# A nanobody against a Chloroflexota DUF1990 protein

A tryptophan on a beta strand sits at the heart of our site on the target, a DUF1990 domain-containing protein from Chloroflexota. In the starting nanobody, several residues of the second binding loop, CDR2, gather around its ring.

Target sequence: MNTESEQPDDATTQDANPQPATKQPRDAAYWARYTERMTVLNVPEGATNRNVEGRRALSPLQGFGKLWQKTYKVRLEGADVSPQEVIRIWKQDFPKFWGATTMGNRFYAPIGGLTPGEVVLINADTPGGGKMSTGIMVMYADDESFTFMTPQGHPFSGWVTFSAYEAGGATVAQAQVLIRPNDPLYEVAMPLGLGRSEDKIWLRTLEALSRHFGVDAPIEMKATVVDRKLQWSQARNIWHNVILRTVVYTMWAPTRRVRELVGRRIPRYRV

Starting binder: DVQLVESGGGLVQPGGSLRLSCAASESSFSANQYAWYRQGPGEQRELVAVIPPGRFAAYADSVKGRFTISRDNAKNMVYLLMSNLRPEDTAVYYCNRNFDEPWGQGTQVTVSS

A model of the two together, with the target as the first chain:
Amino acid sequence: MNTESEQPDDATTQDANPQPATKQPRDAAYWARYTERMTVLNVPEGATNRNVEGRRALSPLQGFGKLWQKTYKVRLEGADVSPQEVIRIWKQDFPKFWGATTMGNRFYAPIGGLTPGEVVLINADTPGGGKMSTGIMVMYADDESFTFMTPQGHPFSGWVTFSAYEAGGATVAQAQVLIRPNDPLYEVAMPLGLGRSEDKIWLRTLEALSRHFGVDAPIEMKATVVDRKLQWSQARNIWHNVILRTVVYTMWAPTRRVRELVGRRIPRYRV
Amino acid sequence: DVQLVESGGGLVQPGGSLRLSCAASESSFSANQYAWYRQGPGEQRELVAVIPPGRFAAYADSVKGRFTISRDNAKNMVYLLMSNLRPEDTAVYYCNRNFDEPWGQGTQVTVSS
Repeated sequence: MNTESEQPDDATTQDANPQPATKQPRDAAYWARYTERMTVLNVPEGATNRNVEGRRALSPLQGFGKLWQKTYKVRLEGADVSPQEVIRIWKQDFPKFWGATTMGNRFYAPIGGLTPGEVVLINADTPGGGKMSTGIMVMYADDESFTFMTPQGHPFSGWVTFSAYEAGGATVAQAQVLIRPNDPLYEVAMPLGLGRSEDKIWLRTLEALSRHFGVDAPIEMKATVVDRKLQWSQARNIWHNVILRTVVYTMWAPTRRVRELVGRRIPRYRV
Repeated sequence: DVQLVESGGGLVQPGGSLRLSCAASESSFSANQYAWYRQGPGEQRELVAVIPPGRFAAYADSVKGRFTISRDNAKNMVYLLMSNLRPEDTAVYYCNRNFDEPWGQGTQVTVSS
């Protein structure tokens, strides 16, 4: 199964019927250009850029595990706010709302903001003292939705789309993921807590967003297994597993330090 | 309730093209994810293409480079442009919303000389 985004067509139409053919919207400013490998243009202070630079973005159809769709919604009942305003605030202040922050993850918003093509670094501390580093790429953003995709080695292969719409006189904010666990270890980890941790991230994200608008409403969640078939051709994804690479990097830290000390210990001698 | 109505199927020679359409009767169309599935004779349904509320799309290996999924949020329409059709593309094609019920009636595509 190949994953390639279809590039958007022209965003301009000449009449009130915008679709006489099957062309997609054509405003290229809303789309990230597909690239072979991610590039982090500016590393924020304090961020570690490991396991992101040079990695490909992986679609939901290129992971190893079962394909999941999960949808998380909140009705902003009583808030006088448009879908466009919700999305503007969510994009502008995304790290403030992101539930993984409450779980020790750091989301390093890019200098240019959450705009198409930007790569975001995500760091987390590990029990072994090393930092796990991964990221996301902003694939699409407009005034009604924005989408992140994950890099090689991330626990999940796929995307999350943030959107808002009006229903029944209130604005509804939505996060919708379409993902596979990226490799066999992450697939095994799903029932052992990885799946619940992912749910917690998005539930807390929507709770924080609704709180910003002064709404205390339940978060609706629906999870569906779209495809139960494991993709064994993708088992090789394990070679980029960010957790395993962090463990290896951390285990080799004493060796790197010894090599640095030996390389710096030029024999003392007189000129 | 949502209704999904597929159309545009037919008989075509190998190498030909067809454009499938899916009309969705719902007020929240732009918030939903849509997909095309197909089911060949005696086979299980298989995912062909998917498009989220944004316009980024993903495709099955068997159709990548030949098929294009698109959507028109103003008309509540989802499209599948199929090019360079092969006999193995012969199937009933179904539009799907959010990978959930209901399914439409499907539209038959037959690729035969």

All structures and binding effects described here are computed predictions, not laboratory measurements. Numbering is sequential along each chain and follows no antibody scheme, and the tryptophan is target Trp159. Each step is made on, and compared with, the parent sequence, meaning the best design so far.

## CDR2 and the central tryptophan

We begin with Pro52Ile + Ala57Tyr. Binder Pro52 rests on target Trp159, while Ala57 has no steady partner. This variant is predicted to be a weaker binder than the parent sequence and is set aside. In a shifted pose, Ile52 meets target Thr147, Trp159 and Thr161, and Tyr57 reaches target Thr12. The added bulk may unseat the loop, but either swap could be responsible.

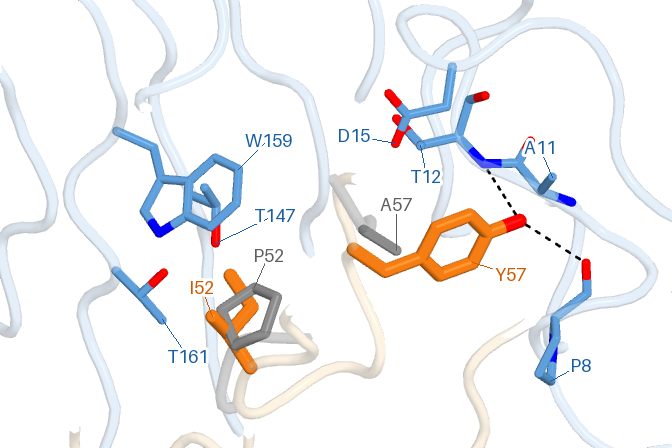
Pro52Ile + Ala57Tyr, with old side chains gray, new ones orange, and target residues, including Thr12, Thr147, Trp159 and Thr161, blue. Only one of the repeated predictions is pictured each time, with dashes for its possible hydrogen bonds; a bond that most other predictions lack is treated as absent in the text.

Ile51Leu changes a binder residue with no lasting target contact. The predicted effect on binding is neutral, and the parent sequence stands. The pose moves, but leucine finds no partner either, which probably explains the indifference.

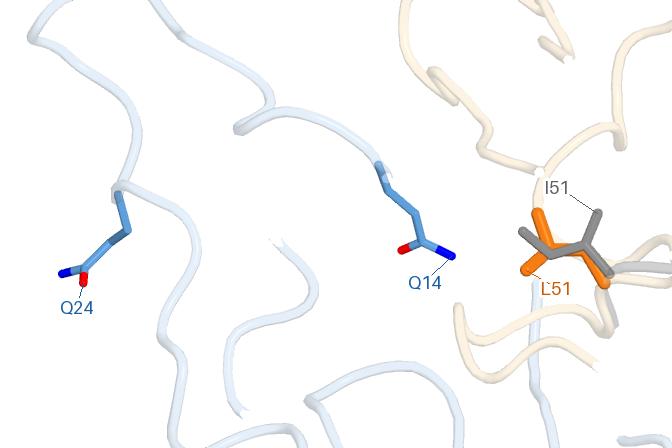
Ile51Leu with target Gln14 and Gln24.

Pro52Ala + Arg55Asn replaces the proline on target Trp159 and an arginine that lies against target Trp31 and forms a salt bridge with Asp142. Modelled binding comes out about equal, so neither swap is kept. In the new pose, Ala52 still sits on the tryptophan, while Asn55 only grazes target Lys23, Gln24 and Trp31. A small residue at 52 seems tolerable and the salt bridge dispensable, although opposite effects could be cancelling.

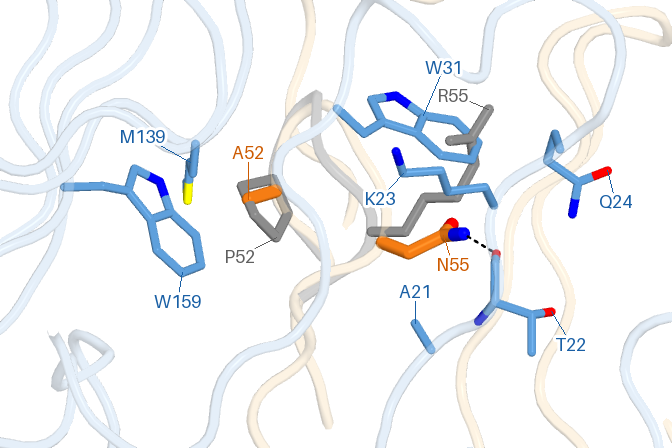
Pro52Ala + Arg55Asn, with the old binder laid onto the new pose, near target Lys23, Gln24, Trp31 and Trp159.

Arg55Gly removes that same side chain from target Trp31 and Asp142. Predicted affinity improves, and the swap enters the parent sequence. The binder repositions, with Gly55 just brushing the Trp31 ring. Contacts alone do not explain the gain; glycine may permit a more comfortable backbone shape, worth more than the salt bridge.

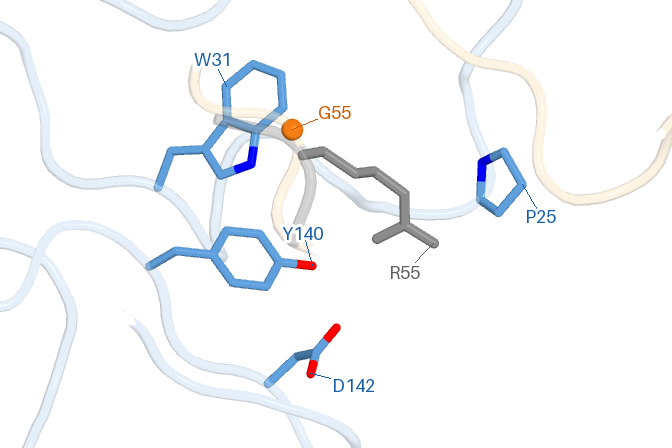
Arg55Gly with target Pro25, Trp31, Tyr140 and Asp142.

## CDR1 and the base of CDR2

Ser28Asn alters a CDR1 residue without a steady target partner. According to the prediction, the variant binds much as the parent sequence does, so serine stays. The pose changes and Asn28 leans on target Tyr165, perhaps gaining too little to repay taking its amide out of water.

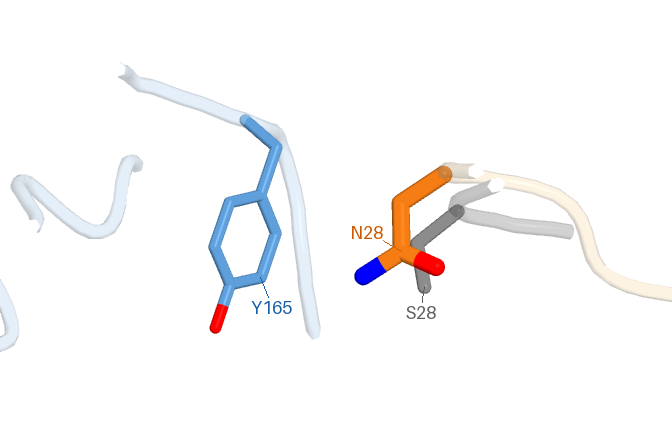
Ser28Asn beside target Tyr165.

Ile51Thr puts a smaller, polar residue where isoleucine makes no stable target contact. The variant is about the same in computed binding and is not adopted. Thr51 also stays clear of the target. As the pose adjusts, binder Phe56 gains target Tyr140 and Thr147 while binder Ala58 leaves target Leu61, among other exchanges that apparently balance.

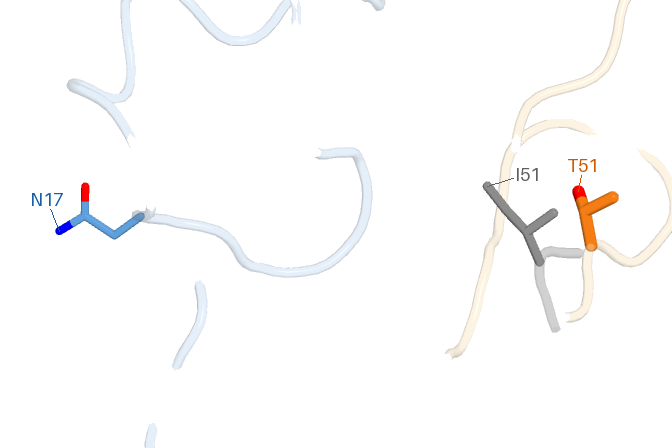
Ile51Thr with target Asn17.

Gln33Tyr replaces a CDR1 glutamine that hydrogen-bonds to target Gln69 and Trp159. The predicted effect is unfavorable, and glutamine remains. Tyr33 lies against target Trp159, Thr161, Gln176 and Leu178 and hydrogen-bonds to the threonine. However, the binder shifts, losing the glutamine's bonds and the one from its Asn98 backbone to target Gln69. The ring likely disrupts a polar network that its packing cannot replace.

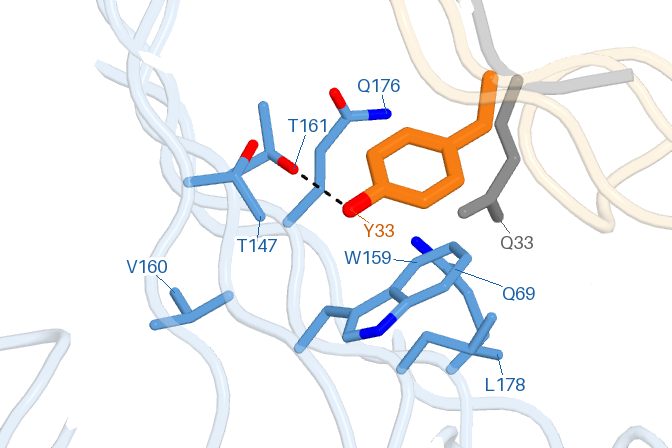
Gln33Tyr among target Gln69, Trp159, Thr161, Gln176 and Leu178.

## The CDR2 turn

In Ile51Ala + Gly54Arg, the isoleucine has no regular partner, and the glycine lightly touches target Arg26, Trp31, Tyr140 and Ser145. Computed binding comes out level with the parent sequence, which is retained. Ala51 stays out of contact in the altered pose. Arg54 rests on target Tyr140 and forms salt bridges with Asp142 and Glu144, but also approaches the target's positive Arg26. Repulsion and rearranged contacts elsewhere may offset the attraction.

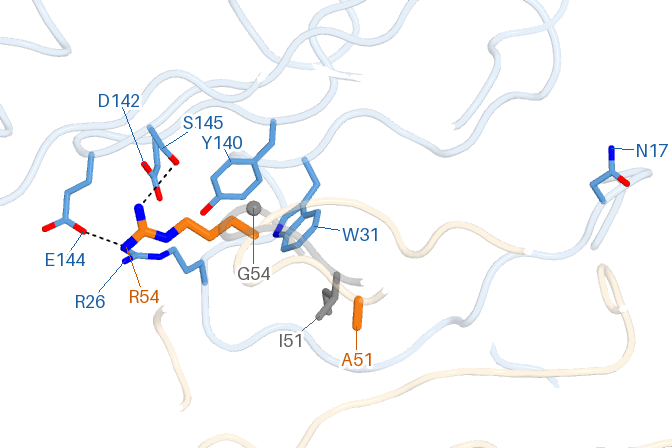
Ile51Ala + Gly54Arg with target Arg26, Tyr140, Asp142 and Glu144.

Gly54Phe places a ring at that same lightly contacting position. Predicted affinity is compromised, so glycine stays. Phe54 meets target Gln24 and Tyr140, but the binder moves: despite new hydrogen bonds elsewhere, its Gln33 loses target Trp159 and its Pro53 loses target Thr161. The arginine variant loses these too, suggesting that bulk here has a cost, which salt bridges might repay and a neutral ring does not.

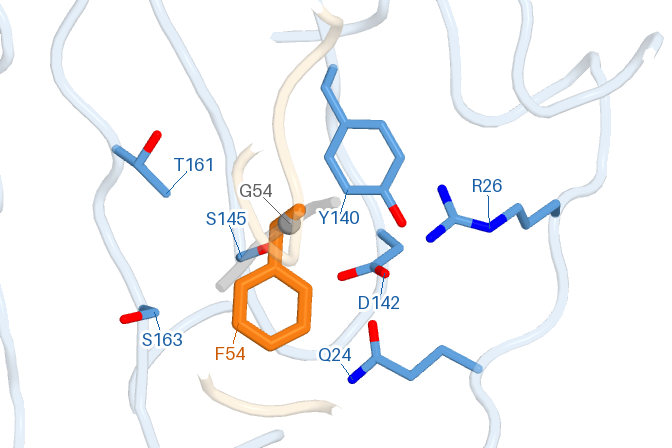
Gly54Phe near target Gln24, Arg26 and Tyr140.

Pro52Trp exchanges the proline on target Trp159 for a second tryptophan. The variant is predicted to bind far worse than the parent sequence and is dropped. Trp52 contacts target Thr147 and Trp159, but in the displaced binder Gln33 loses its hydrogen bonds and Pro53 leaves target Thr161. Together with the isoleucine and alanine variants, this suggests that position 52 has room only for a compact residue.

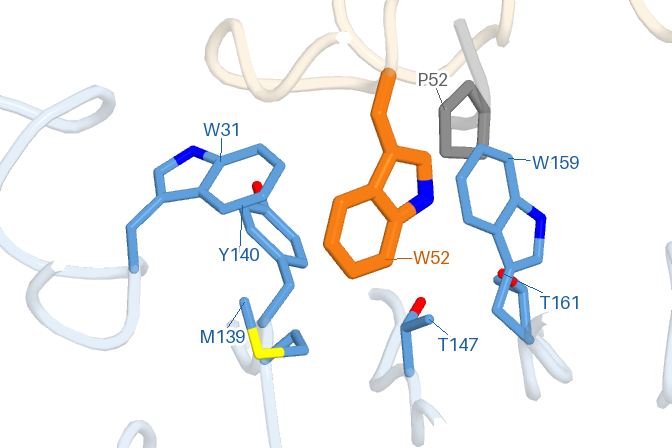
Pro52Trp with target Met139, Thr147, Trp159 and Thr161.

## The flank of CDR2 and the edge of CDR3

Phe56Gly + Glu101Asp removes a ring lying on target Met139, Met149 and Trp159, and shortens a CDR3 residue with no steady contact. This variant is a stronger binder in the prediction, and both swaps are carried forward. Gly56 skims target Trp31, Met139 and Tyr140, Asp101 remains unengaged, and the binder's Tyr59 backbone gains a hydrogen bond to target Gln62. Losing the ring plausibly lets the loop settle into the new pose, though neither swap is tested alone.

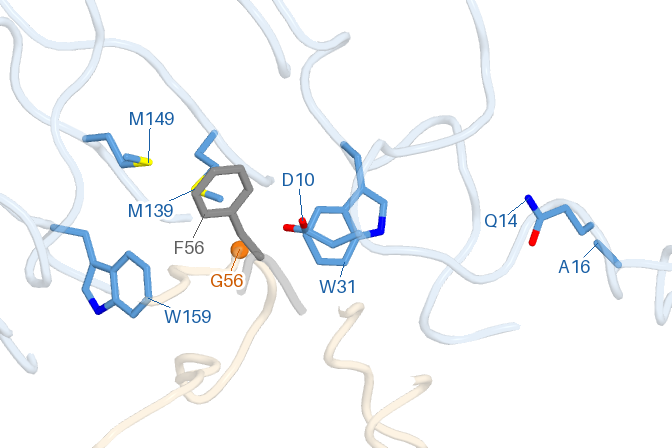
Phe56Gly with target Trp31, Met139, Met149 and Trp159.

Tyr59Asn changes the binder residue whose backbone bonds to target Gln62. The computed effect is neutral, and tyrosine is retained. Asn59 loses that bond and has only a glancing contact with target Leu61. Neither the ring nor this bond appears essential by itself.

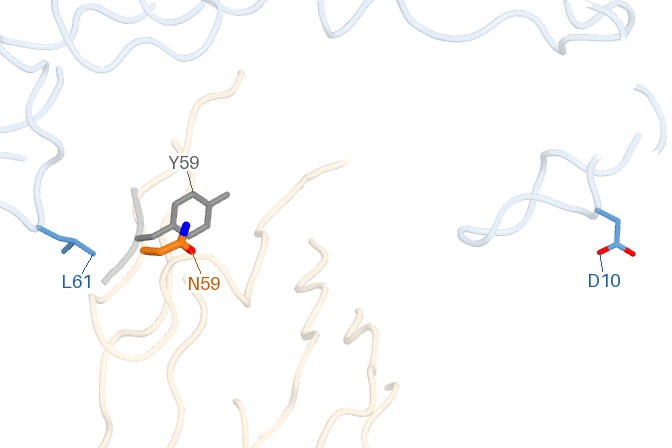
Tyr59Asn with target Asp10 and Leu61.

## CDR2 and the target's N-terminal loop

Next comes Ile51Thr + Ala57Glu. In the current parent sequence both binder residues graze target Trp159, and the alanine also brushes target Trp31 and Met139. Predicted binding comes out stronger, and both swaps are kept. Glu57 forms a salt bridge with target Arg26 and lies against Trp31, while binder Thr51 makes only faint contact. Hydrogen bonds also appear from binder Gln33 to target Gln176 and from the binder's Gly54 backbone to target Tyr140. Since Ile51Thr alone is neutral, the glutamate is the likelier cause, although that comparison uses an earlier parent sequence.

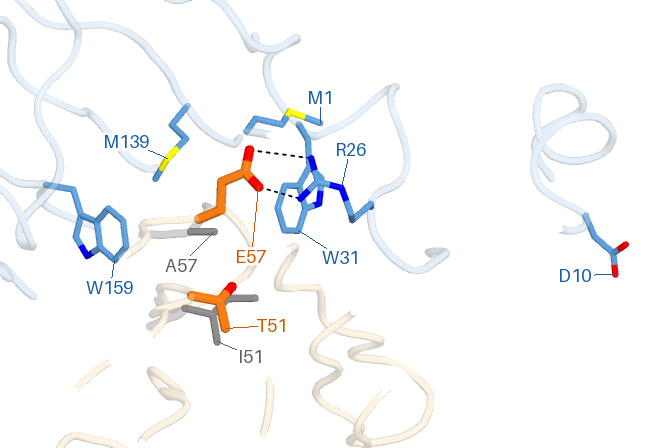
Ile51Thr + Ala57Glu with target Arg26, Trp31, Met139 and Trp159.

Pro53Met + Gly55Asp replaces a proline resting on target Thr161 and a glycine skimming target Trp31, Tyr140 and Thr147. Predicted affinity is severely compromised, and the pair is discarded. Met53 keeps the threonine contact and Asp55 presses on target Arg26 and Trp31. Meanwhile the binder shifts, pulling its Ala31 from target Tyr165 and Gln174, and its Gln33 from target Leu178. Losing proline's rigidity, glycine's freedom or both may reshape the turn enough to dislodge CDR1.

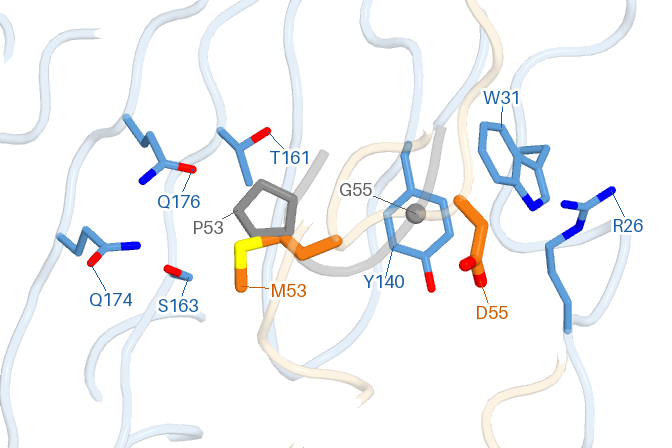
Pro53Met + Gly55Asp with target Arg26, Trp31, Thr161 and Gln174.

## The interface as a whole

The best design carries Ile51Thr + Arg55Gly + Phe56Gly + Ala57Glu + Glu101Asp. It is predicted to bind far better than the starting nanobody, with a confidently modelled interface.

Final binder: DVQLVESGGGLVQPGGSLRLSCAASESSFSANQYAWYRQGPGEQRELVAVTPPGGGEAYADSVKGRFTISRDNAKNMVYLLMSNLRPEDTAVYYCNRNFDDPWGQGTQVTVSS

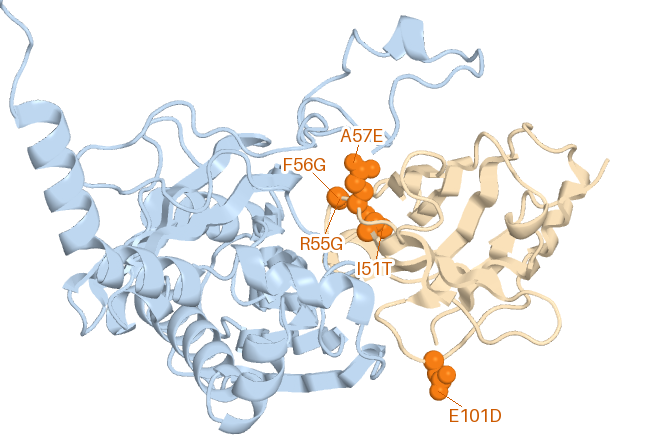
The final complex, with the target pale blue, the binder pale orange and side chains that differ from the start as orange spheres.

The predictions favor compact nonpolar residues on the patch around target Trp159, supplied by binder Val50, Pro52, Pro53 and Ala58. They favor glycines at binder positions 54 to 56, probably a glutamate at 57 facing target Arg26, and a glutamine at 33 to hydrogen-bond with target Gln69, Trp159 and Gln176.

Other supports are never varied. Binder Ala31 rests on target Tyr165, binder Phe99 covers target Leu178 and Val226, and binder Asp100 pairs with target Lys222.

The predictions disfavor aromatic rings at binder positions 33, 52 and 54, along with the pairs Pro52Ile + Ala57Tyr and Pro53Met + Gly55Asp. On this surface they favor a slim CDR2 that leaves CDR1 seated and its hydrogen bonds intact.